Interviewer: The target is a gluconate 2-dehydrogenase subunit 3 family protein from Roseobacteraceae: MFQPDRISRRAAILNTLAAFFAAVSGLPGHAQQVSATIDADTLAAFVDILLPADDLSPAASALGVPAELEEFGRDEPQFGRLLAVGTSWLNQTGSGPFHALTPGDQALVVDWMSRSDFNQIPRRFFHLVRLVSIELYYARPEAIAGFPVAVAPQPDGYPPPWS

The starting binder is a nanobody, numbered sequentially like the target: QVQLVESGGGLVQAGGSLRLSCAASGSISDSFAVGWYRQAPGKQREVVATSYLSGSIKYADSVKGRFTISRDNDKNTVDLQMNNLKPEDTADYYCRARDFGPGVDFYDYWGQGTQVTVSS

A model of the two together, with the target as the first chain:
């Protein structure tokens, strides 16, 4: 039974991103009028709302997930543009930049994004960043070290659940 | 596709209070920023108060402590409670809602305005 290693998982993520943008974007150059850079602090705050620290597990930023997301954005340029536009949008949802809002205010914005229109930047950013972040986070032993069950992944290659 | 209609303007003596209301013809629950602006005769339009999607609120320094913005998503209204009014608060007051357009575009919706006159 095939079990992906680190290189195979990375390639699978990149293929998924490329397929997503081929299927839904189809309009190259529309993002060209947006001259935004990725706000790394806002990206880290966002993923920490999705995958926060608790008594058993560190937050996503403590495991380097935001930096890895930016690396995927360099390898898949449309994902990089989504990160830049999405973090720029997040910085407009409050009276200051998103990373400076209280965690409660941050959570309200993220909850809204999770229910927003499928064809809008906030929903696409939420969906894709969450998908990639979950794969990066739960590939690390530190993320599952506090679980009450055995840490080893199933050897038969069952894919992790996606929702 | 939101249309905004302001009401509640009028003549009030200095030190008095007034409540402006902005009724939206569509949902404002998805607007990432709603707020009030004003323009005094011969001056540029300025922000008075903004209620953001995050729940945070920003006021112009000149109105802090005197004005209170509130958003009611069930009634599709954005109200501005104005207390301790001063003659320099005399202006046309406009409601604004900022919403998402296609792609990376934004829509701005503006009301037609309501006049507030504060006499001394």
């Amino acid at each position: 039974m095939f079990q992906p290693d680190r290189i195979s998982r990375r390639a699978a993520i990149l293929n998924t991103l490329a397929a997503f943008f081929a299927a839904v974007s189809g309009l190259p150059g529309h993002a060209q009028q947006v001259s935004a850079t990725i706000d790394a602090d806002t990206l880290a705050a966002f993923v920490d709302i999705l995958l926060p620290a608790d008594d058993l597990s560190p937050a996503a930023s403590a495991l380097g997930v935001p930096a890895e997301l930016e690396e995927f954005g360099r390898d898949e340029p449309q994902f990089g543009r989504l990160l830049a536009v999405g973090t720029s949008w997040l910085n407009q949802t409050g009276s200051g930049p998103f990373h400076a809002l209280t965690p409660g205010d941050q959570a309200l914005v993220v909850d809204w994004m999770s229910r927003s229109d499928f064809n809008q930047i906030p929903r696409r950013f939420f969906h894709l960043v969450r998908l990639v972040s979950i794969e990066l986070y739960y590939a690390r032993p530190e993320a599952i070290a506090g679980f009450p069950v055995a840490v080893a992944p199933q050897p038969d290659g069952y894919p992790p659940p996606w929702s | 596709q939101v249309q905004l209609v302001e009401s509640g303007g009028g003549l009030v003596q200095a030190g008095g209070s007034l409540r402006l209301s902005c009724a939206a013809s569509g949902s404002i629950s998805d607007s990432f920023a709603v707020g009030w602006y004003r323009q005094a005769p011969g001056k540029q339009r300025e922000v008075v108060a903004t209620s953001y999607l995050s729940g945070s609120i920003k006021y112009a320094d000149s109105v802090k402590g005197r004005f209170t913005i509130s958003r009611d998503n069930d009634k599709n209204t954005v109200d501005l409670q104005m207390n301790n009014l001063k003659p320099e608060d005399t202006a046309d007051y406009y409601c604004r809602a900022r919403d998402f357009g296609p792609g990376v575009d934004f829509y701005d919706y503006w009301g037609q305005g309501t006049q507030v006159t504060v006499s001394s």

How does it sit?

Designer: In CDR1, Asp30 packs against target Trp112 and hydrogen-bonds to it. In CDR2, Tyr52 lies along target Thr93, Gly94 and Ser95, Ser54 and Ser56 hydrogen-bond to that loop's backbone, and Leu53 touches target Trp89 and Trp112. In CDR3, Phe100 meets both tryptophans and target Pro122, Val104 meets target Ile121, and Phe106 meets target Trp89. Every structure, gain, loss and tie here is computed rather than measured.

Interviewer: Can the R98K, G101S mutant out-bind the starting design?

Designer: No, it is predicted to fall short. The binder's Arg98 and Gly101 only graze target Gln92 and Gln120, respectively, yet the mutant has no reliable pose. Such faint contacts don't explain the loss.

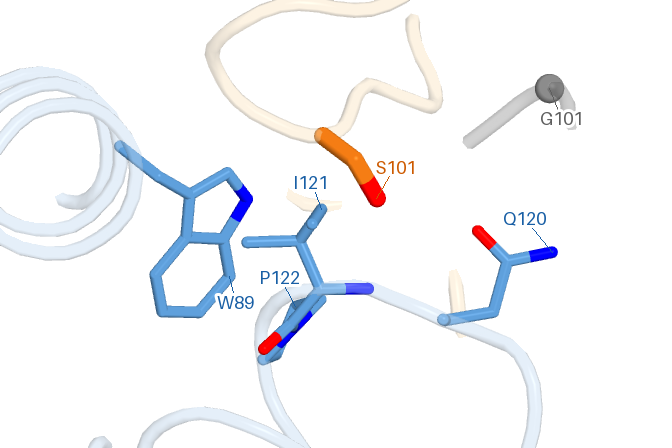
G101S, overlaid on the earlier pose near target Gln120 and Pro122, with old side chains gray, new ones orange and target residues blue. In every panel, a dashed line is a polar contact in that particular model; the description keeps to bonds found in a majority of the models.

Interviewer: Is S54N with I57V expected to enhance or reduce affinity?

Designer: To reduce it, leaving the placement uncertain. Binder Ser54 hydrogen-bonds to the backbone of target Thr93, while Ile57 just brushes target Ser95. Asparagine may be too large for that close approach, though either edit could be responsible.

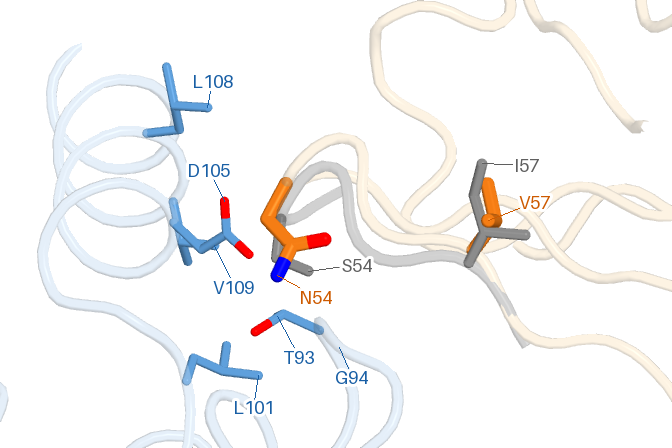
S54N and I57V, overlaid on the earlier pose near target Thr93 and Gly94.

Interviewer: How do F100Y and D105Y affect the thermodynamic favourability of binding?

Designer: It is predicted to go down, and no convincing pose emerges. Binder Phe100 sits among target Trp89, Trp112 and Pro122, where an added hydroxyl might be awkward to bury. Binder Asp105 has no steady contact to lose, but tyrosine adds considerable bulk.

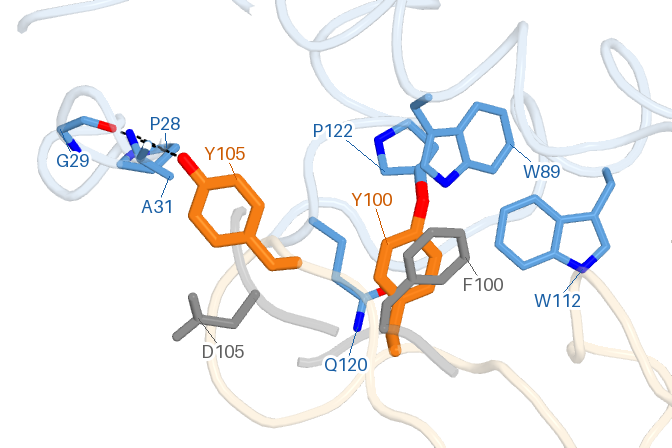
F100Y and D105Y, with target Trp89, Trp112 and Pro122.

Interviewer: Should I expect D30E and F106Y to leave binding intact, or change it?

Designer: Expect it roughly intact. Binder Glu30, one carbon longer than aspartate, keeps the hydrogen bond and packing with target Trp112. Tyr106 gives up phenylalanine's contact with target Trp89 at no evident net cost. The starting design remains the running best.

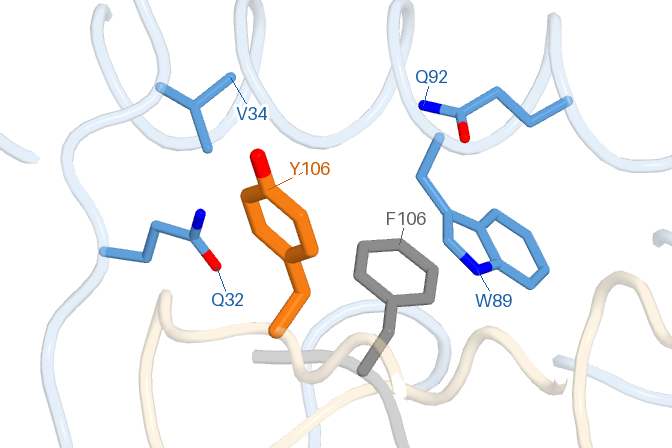
F106Y, with target Trp89 and Gln92.

Interviewer: Can D30E paired with Y52L out-bind the running best?

Designer: No, it falls short in the prediction and lacks a dependable pose. Since D30E was tolerated in the previous mutant, suspicion falls on Y52L. A branched leucine may not replace the flat ring lying along target Thr93 to Ser95.

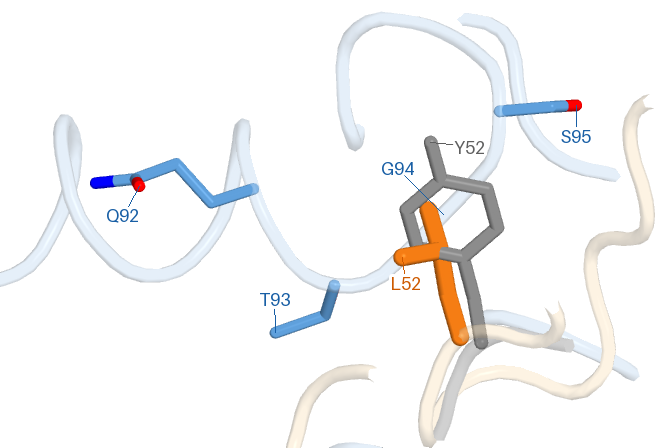
Y52L, overlaid on the earlier pose beside target Thr93, Gly94 and Ser95.

Interviewer: Are Y52S and D105Y expected to be affinity-enhancing or affinity-reducing?

Designer: Expected to be reducing, with the docking unresolved. Serine keeps a hydroxyl but removes the ring that covers the target's Thr93 loop. D105Y has appeared in another weaker mutant, however, so it may share the blame.

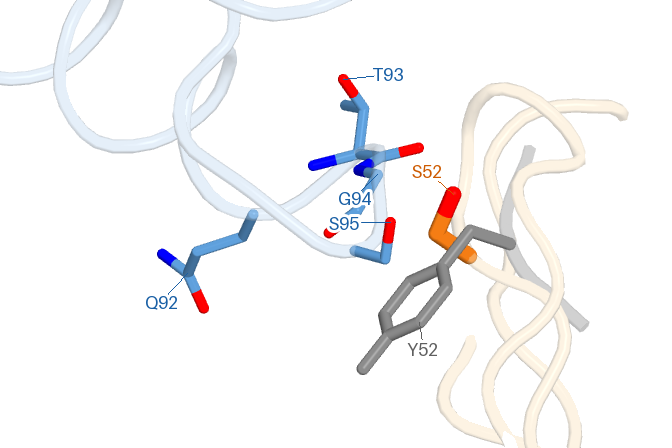
Y52S, overlaid on the earlier pose beside target Thr93 to Ser95.

Interviewer: What do S29A and S54Y do to the favourability of binding?

Designer: The computed favourability goes down, and the binder finds no clear position. Its Ser29 only skims target Trp112, whereas Ser54 sits against the backbone of target Thr93. As with asparagine, I suspect crowding at position 54.

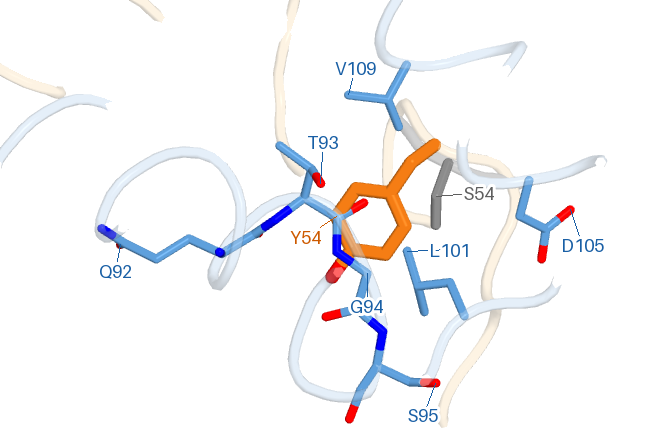
S54Y, overlaid on the earlier pose near target Thr93, Asp105 and Val109.

Interviewer: Would Y52L with F100I preserve binding or change it?

Designer: Change it for the worse, the prediction says, with no trustworthy pose. The binder loses one ring from the target's Thr93 loop and another from its tryptophans. Both replacements are hydrophobic, so greasiness alone seems insufficient.

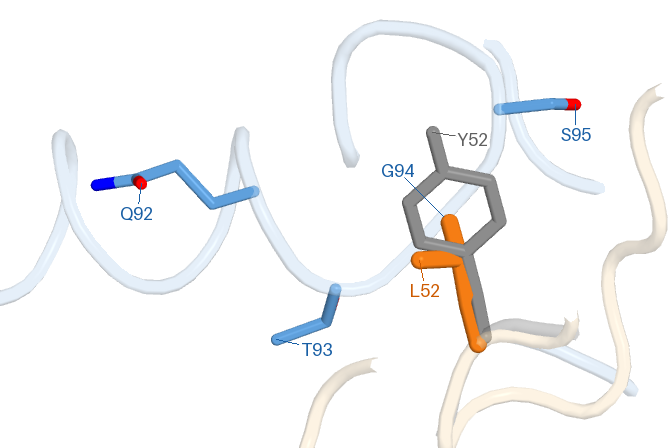
Y52L, overlaid on the earlier pose near target Gln92 to Ser95.

Interviewer: Can the F32H, A33D mutant beat the running best?

Designer: No, it is modelled as weaker and cannot be placed with confidence. Binder Phe32 lightly touches target Trp89 and Gln92, and Ala33 has no steady partner. Putting polar groups, especially a charge, at the edge of that surface could be costly.

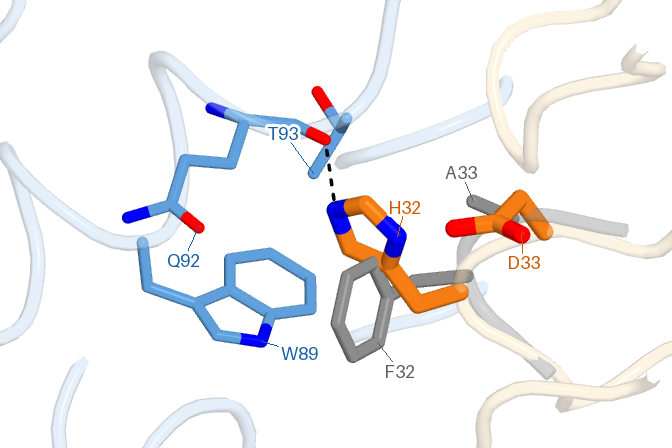
F32H and A33D, with target Trp89, Gln92 and Thr93.

Interviewer: Should Y52K with D105Y enhance or reduce affinity?

Designer: It is expected to reduce it, again without a settled pose. Flexible, charged lysine probably matches the target's Thr93 loop less well than tyrosine's flat face, though D105Y again clouds the attribution.

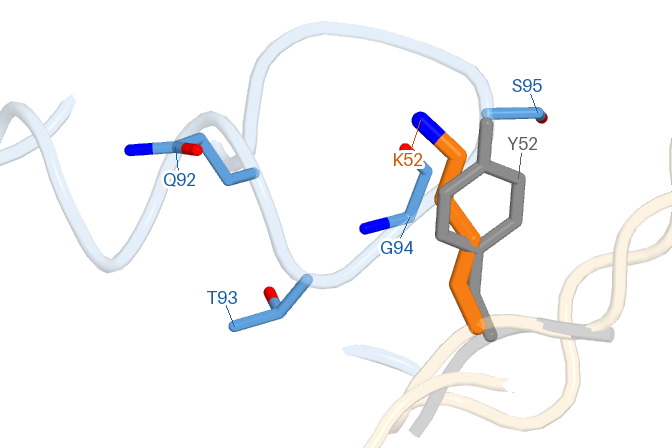
Y52K, overlaid on the earlier pose beside target Thr93, Gly94 and Ser95.

Interviewer: How is the favourability of binding affected by F100A and P102S?

Designer: It is predicted to go up, making this the running best. Binder Ala100 gives up the target tryptophans, keeps target Pro122 and gains a backbone hydrogen bond to target Gln120. Ser102 brushes target Asn119 and Ile121, where proline had no steady contact, while binder Asp30 stops packing on target Trp112. Less bulk and a freer backbone may let CDR3 settle better, but neither edit is tested alone.

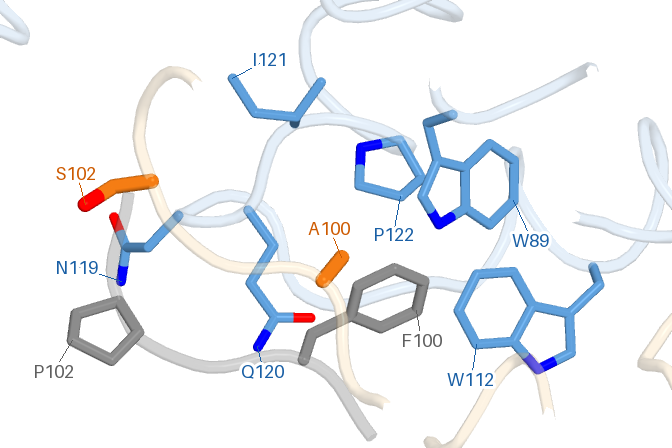
F100A and P102S, with target Trp89, Trp112 and Asn119 to Pro122.

Interviewer: On top of those, should I expect A33L and S54G to leave binding intact?

Designer: Expect a large change for the better, so both carry into the running best. The pose shifts. Binder Leu33 packs on target Thr93, beyond alanine's steady reach, while Gly54 gives up serine's hydrogen bonds to that residue and grazes target Leu108 and Trp112.

Elsewhere, binder Ser31 packs on target Trp112, and the backbones of Asp30 and Ala100 bond to target Trp112 and Trp89, respectively. Binder Ser29 loses a backbone bond to target Trp112, and Phe32 leaves target Trp89 and Gln92. Plausibly, leucine supplies a hydrophobic contact while glycine makes room for the shift.

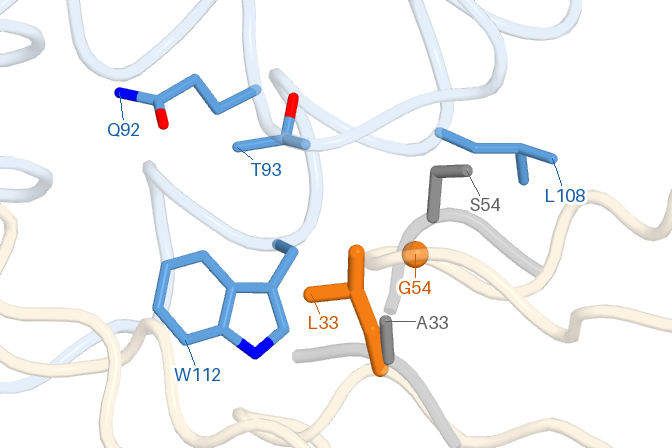
S54G and A33L, with the old binder overlaid on the new pose near target Thr93, Leu108 and Trp112.

Interviewer: Can an S102N, F106Y mutant out-bind that design?

Designer: No, it is predicted to fall far short. Binder Ser102 now has a backbone-to-backbone hydrogen bond with target Ile121, which Asn102 loses. Tyr106 keeps target Gln92 but lets go of Trp89. CDR1 also rearranges: Phe32 returns to the target, while the new contacts of Asp30, Ser31 and Leu33 disappear. F106Y was tolerated earlier, but in a different pose, so it isn't cleared.

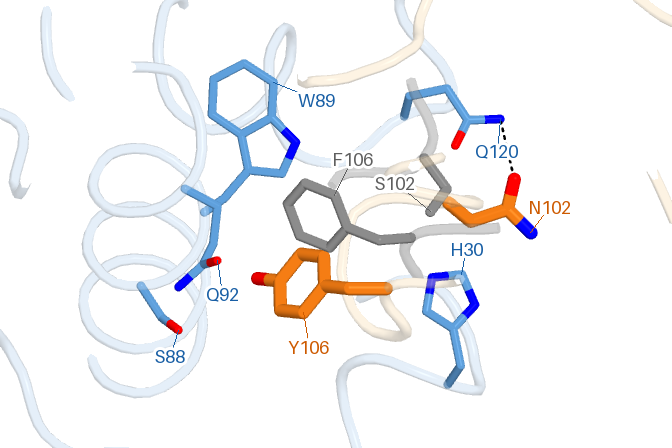
S102N and F106Y, with target His30, Trp89, Gln92 and Gln120.

Interviewer: Are G101Q and F106T expected to be enhancing or reducing for affinity?

Designer: Reducing, by the computation. Binder Gln101 loses glycine's light touches on target Trp112, Gln120 and Pro122. Thr106 barely reaches target Gln92 and leaves Trp89, probably being too short to replace the ring. The same CDR1 contacts are lost again.

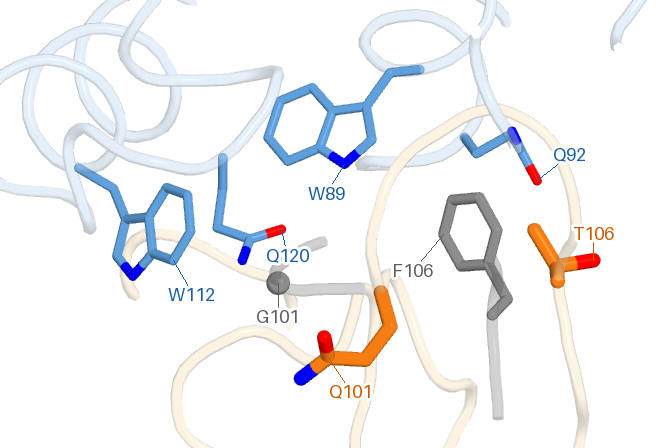
F106T and G101Q, with target Trp89, Gln92, Trp112 and Gln120.

Interviewer: What happens to the favourability of binding with Y52T and S102N?

Designer: It goes down in the model, and the pose shifts. Binder Thr52 leaves the target's Thr93 loop and hydrogen-bonds to target Asp105. Asn102 trades target Ile121 for a backbone bond to target His30. These new bonds apparently don't repay the losses, which again include the CDR1 contacts.

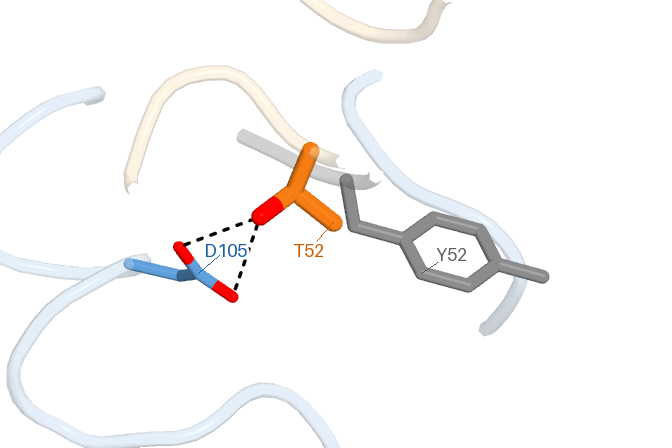
Y52T, with the old binder overlaid on the new pose near target Asp105.

Interviewer: Would D30F and V104Y leave binding as it is?

Designer: They are predicted to make it much worse. Binder Phe30 still packs on target Trp112, but aspartate's hydrogen bonds are gone. Tyr104 touches target Ala31 and Ile121, where valine touched His30 and Ala31. The pose shifts, and binder Leu33 and Leu53 both stop packing on target Thr93. The larger rings may simply not fit this arrangement.

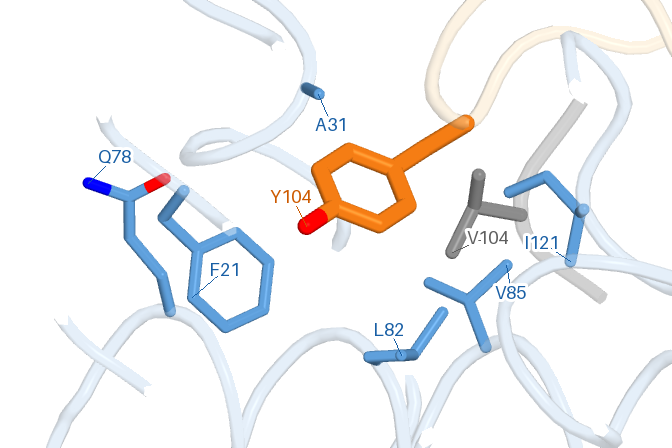
V104Y, with the old binder overlaid on the new pose near target Ala31, Val85 and Ile121.

Interviewer: Can L53N with G54V out-bind the running best?

Designer: No, the prediction puts it far behind, in a different pose altogether. Binder Leu53 bridges target Trp89, Thr93 and Trp112, whereas Asn53 hydrogen-bonds to target Glu135, and Val54 has no steady contact. Asparagine probably suits the tryptophans poorly, and valine may crowd the space glycine leaves.

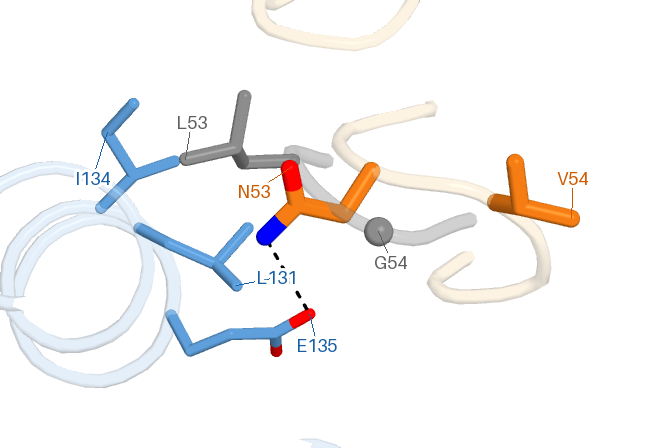
L53N and G54V, with the old binder overlaid on the new pose near target Leu131, Ile134 and Glu135.

Interviewer: Is F32L with S102G expected to enhance or reduce affinity?

Designer: To reduce it sharply. Binder Leu32 packs on target Trp89, Gln92 and Thr93, where phenylalanine had no steady contact, but Asp30's backbone bond and the packing of Ser31 and Leu33 vanish. Gly102 loses the bond to target Ile121, perhaps through excess flexibility. Gaining contacts at one position can accompany a poorer overall fit.

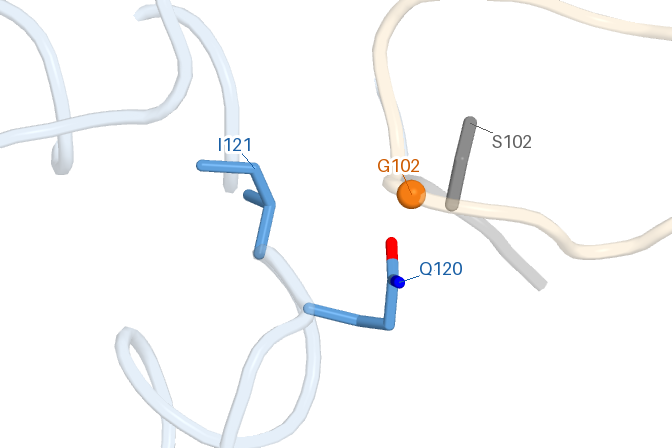
S102G, with target Gln120 and Ile121.

Interviewer: Which design is best overall?

Designer: The one carrying A33L, S54G, F100A and P102S. It has a confidently modelled interface and is predicted to bind far better than the start: QVQLVESGGGLVQAGGSLRLSCAASGSISDSFLVGWYRQAPGKQREVVATSYLGGSIKYADSVKGRFTISRDNDKNTVDLQMNNLKPEDTADYYCRARDAGSGVDFYDYWGQGTQVTVSS

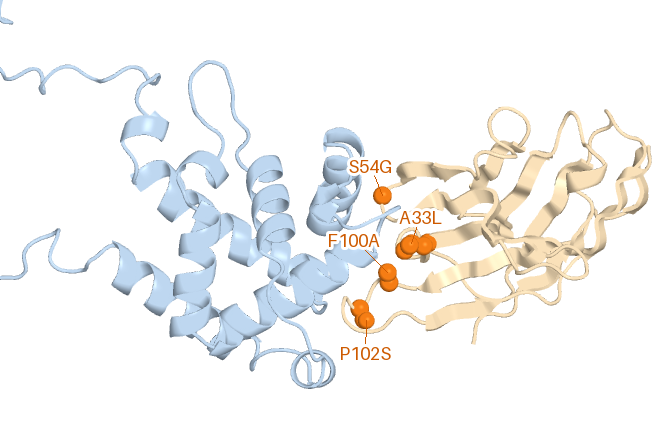
The final complex, with the target pale blue, the binder pale orange and side chains changed from the start as orange spheres.

Interviewer: What does this target want from a binder?

Designer: The predictions favor a grip centred on target Trp89, Thr93 and Trp112. On the binder, that means hydrophobic leucines at 33 and 53, a flat tyrosine at 52 along the target's Thr93 loop, and phenylalanine at 106 against target Trp89 and Gln92. Target Trp112 is best met by a hydrogen-bonding acid at binder position 30, with Ser31 packed beside it.

They also favor small residues where the chains approach closely: binder Gly54, Ala100 with its backbone bonded to target Trp89, and Ser102 pairing backbones with target Ile121. Around the rim, binder Arg98 bonds to target Gln92, and binder Val104 and Asp105 meet target His30.

Since the edits come in pairs, individual preferences remain inferences. With that caveat, the predictions argue against bulk at binder positions 54 and 105, removing the ring at 52, polar replacements for the leucines, and changes that draw residue 32 onto the target at the expense of Ser31 and Leu33.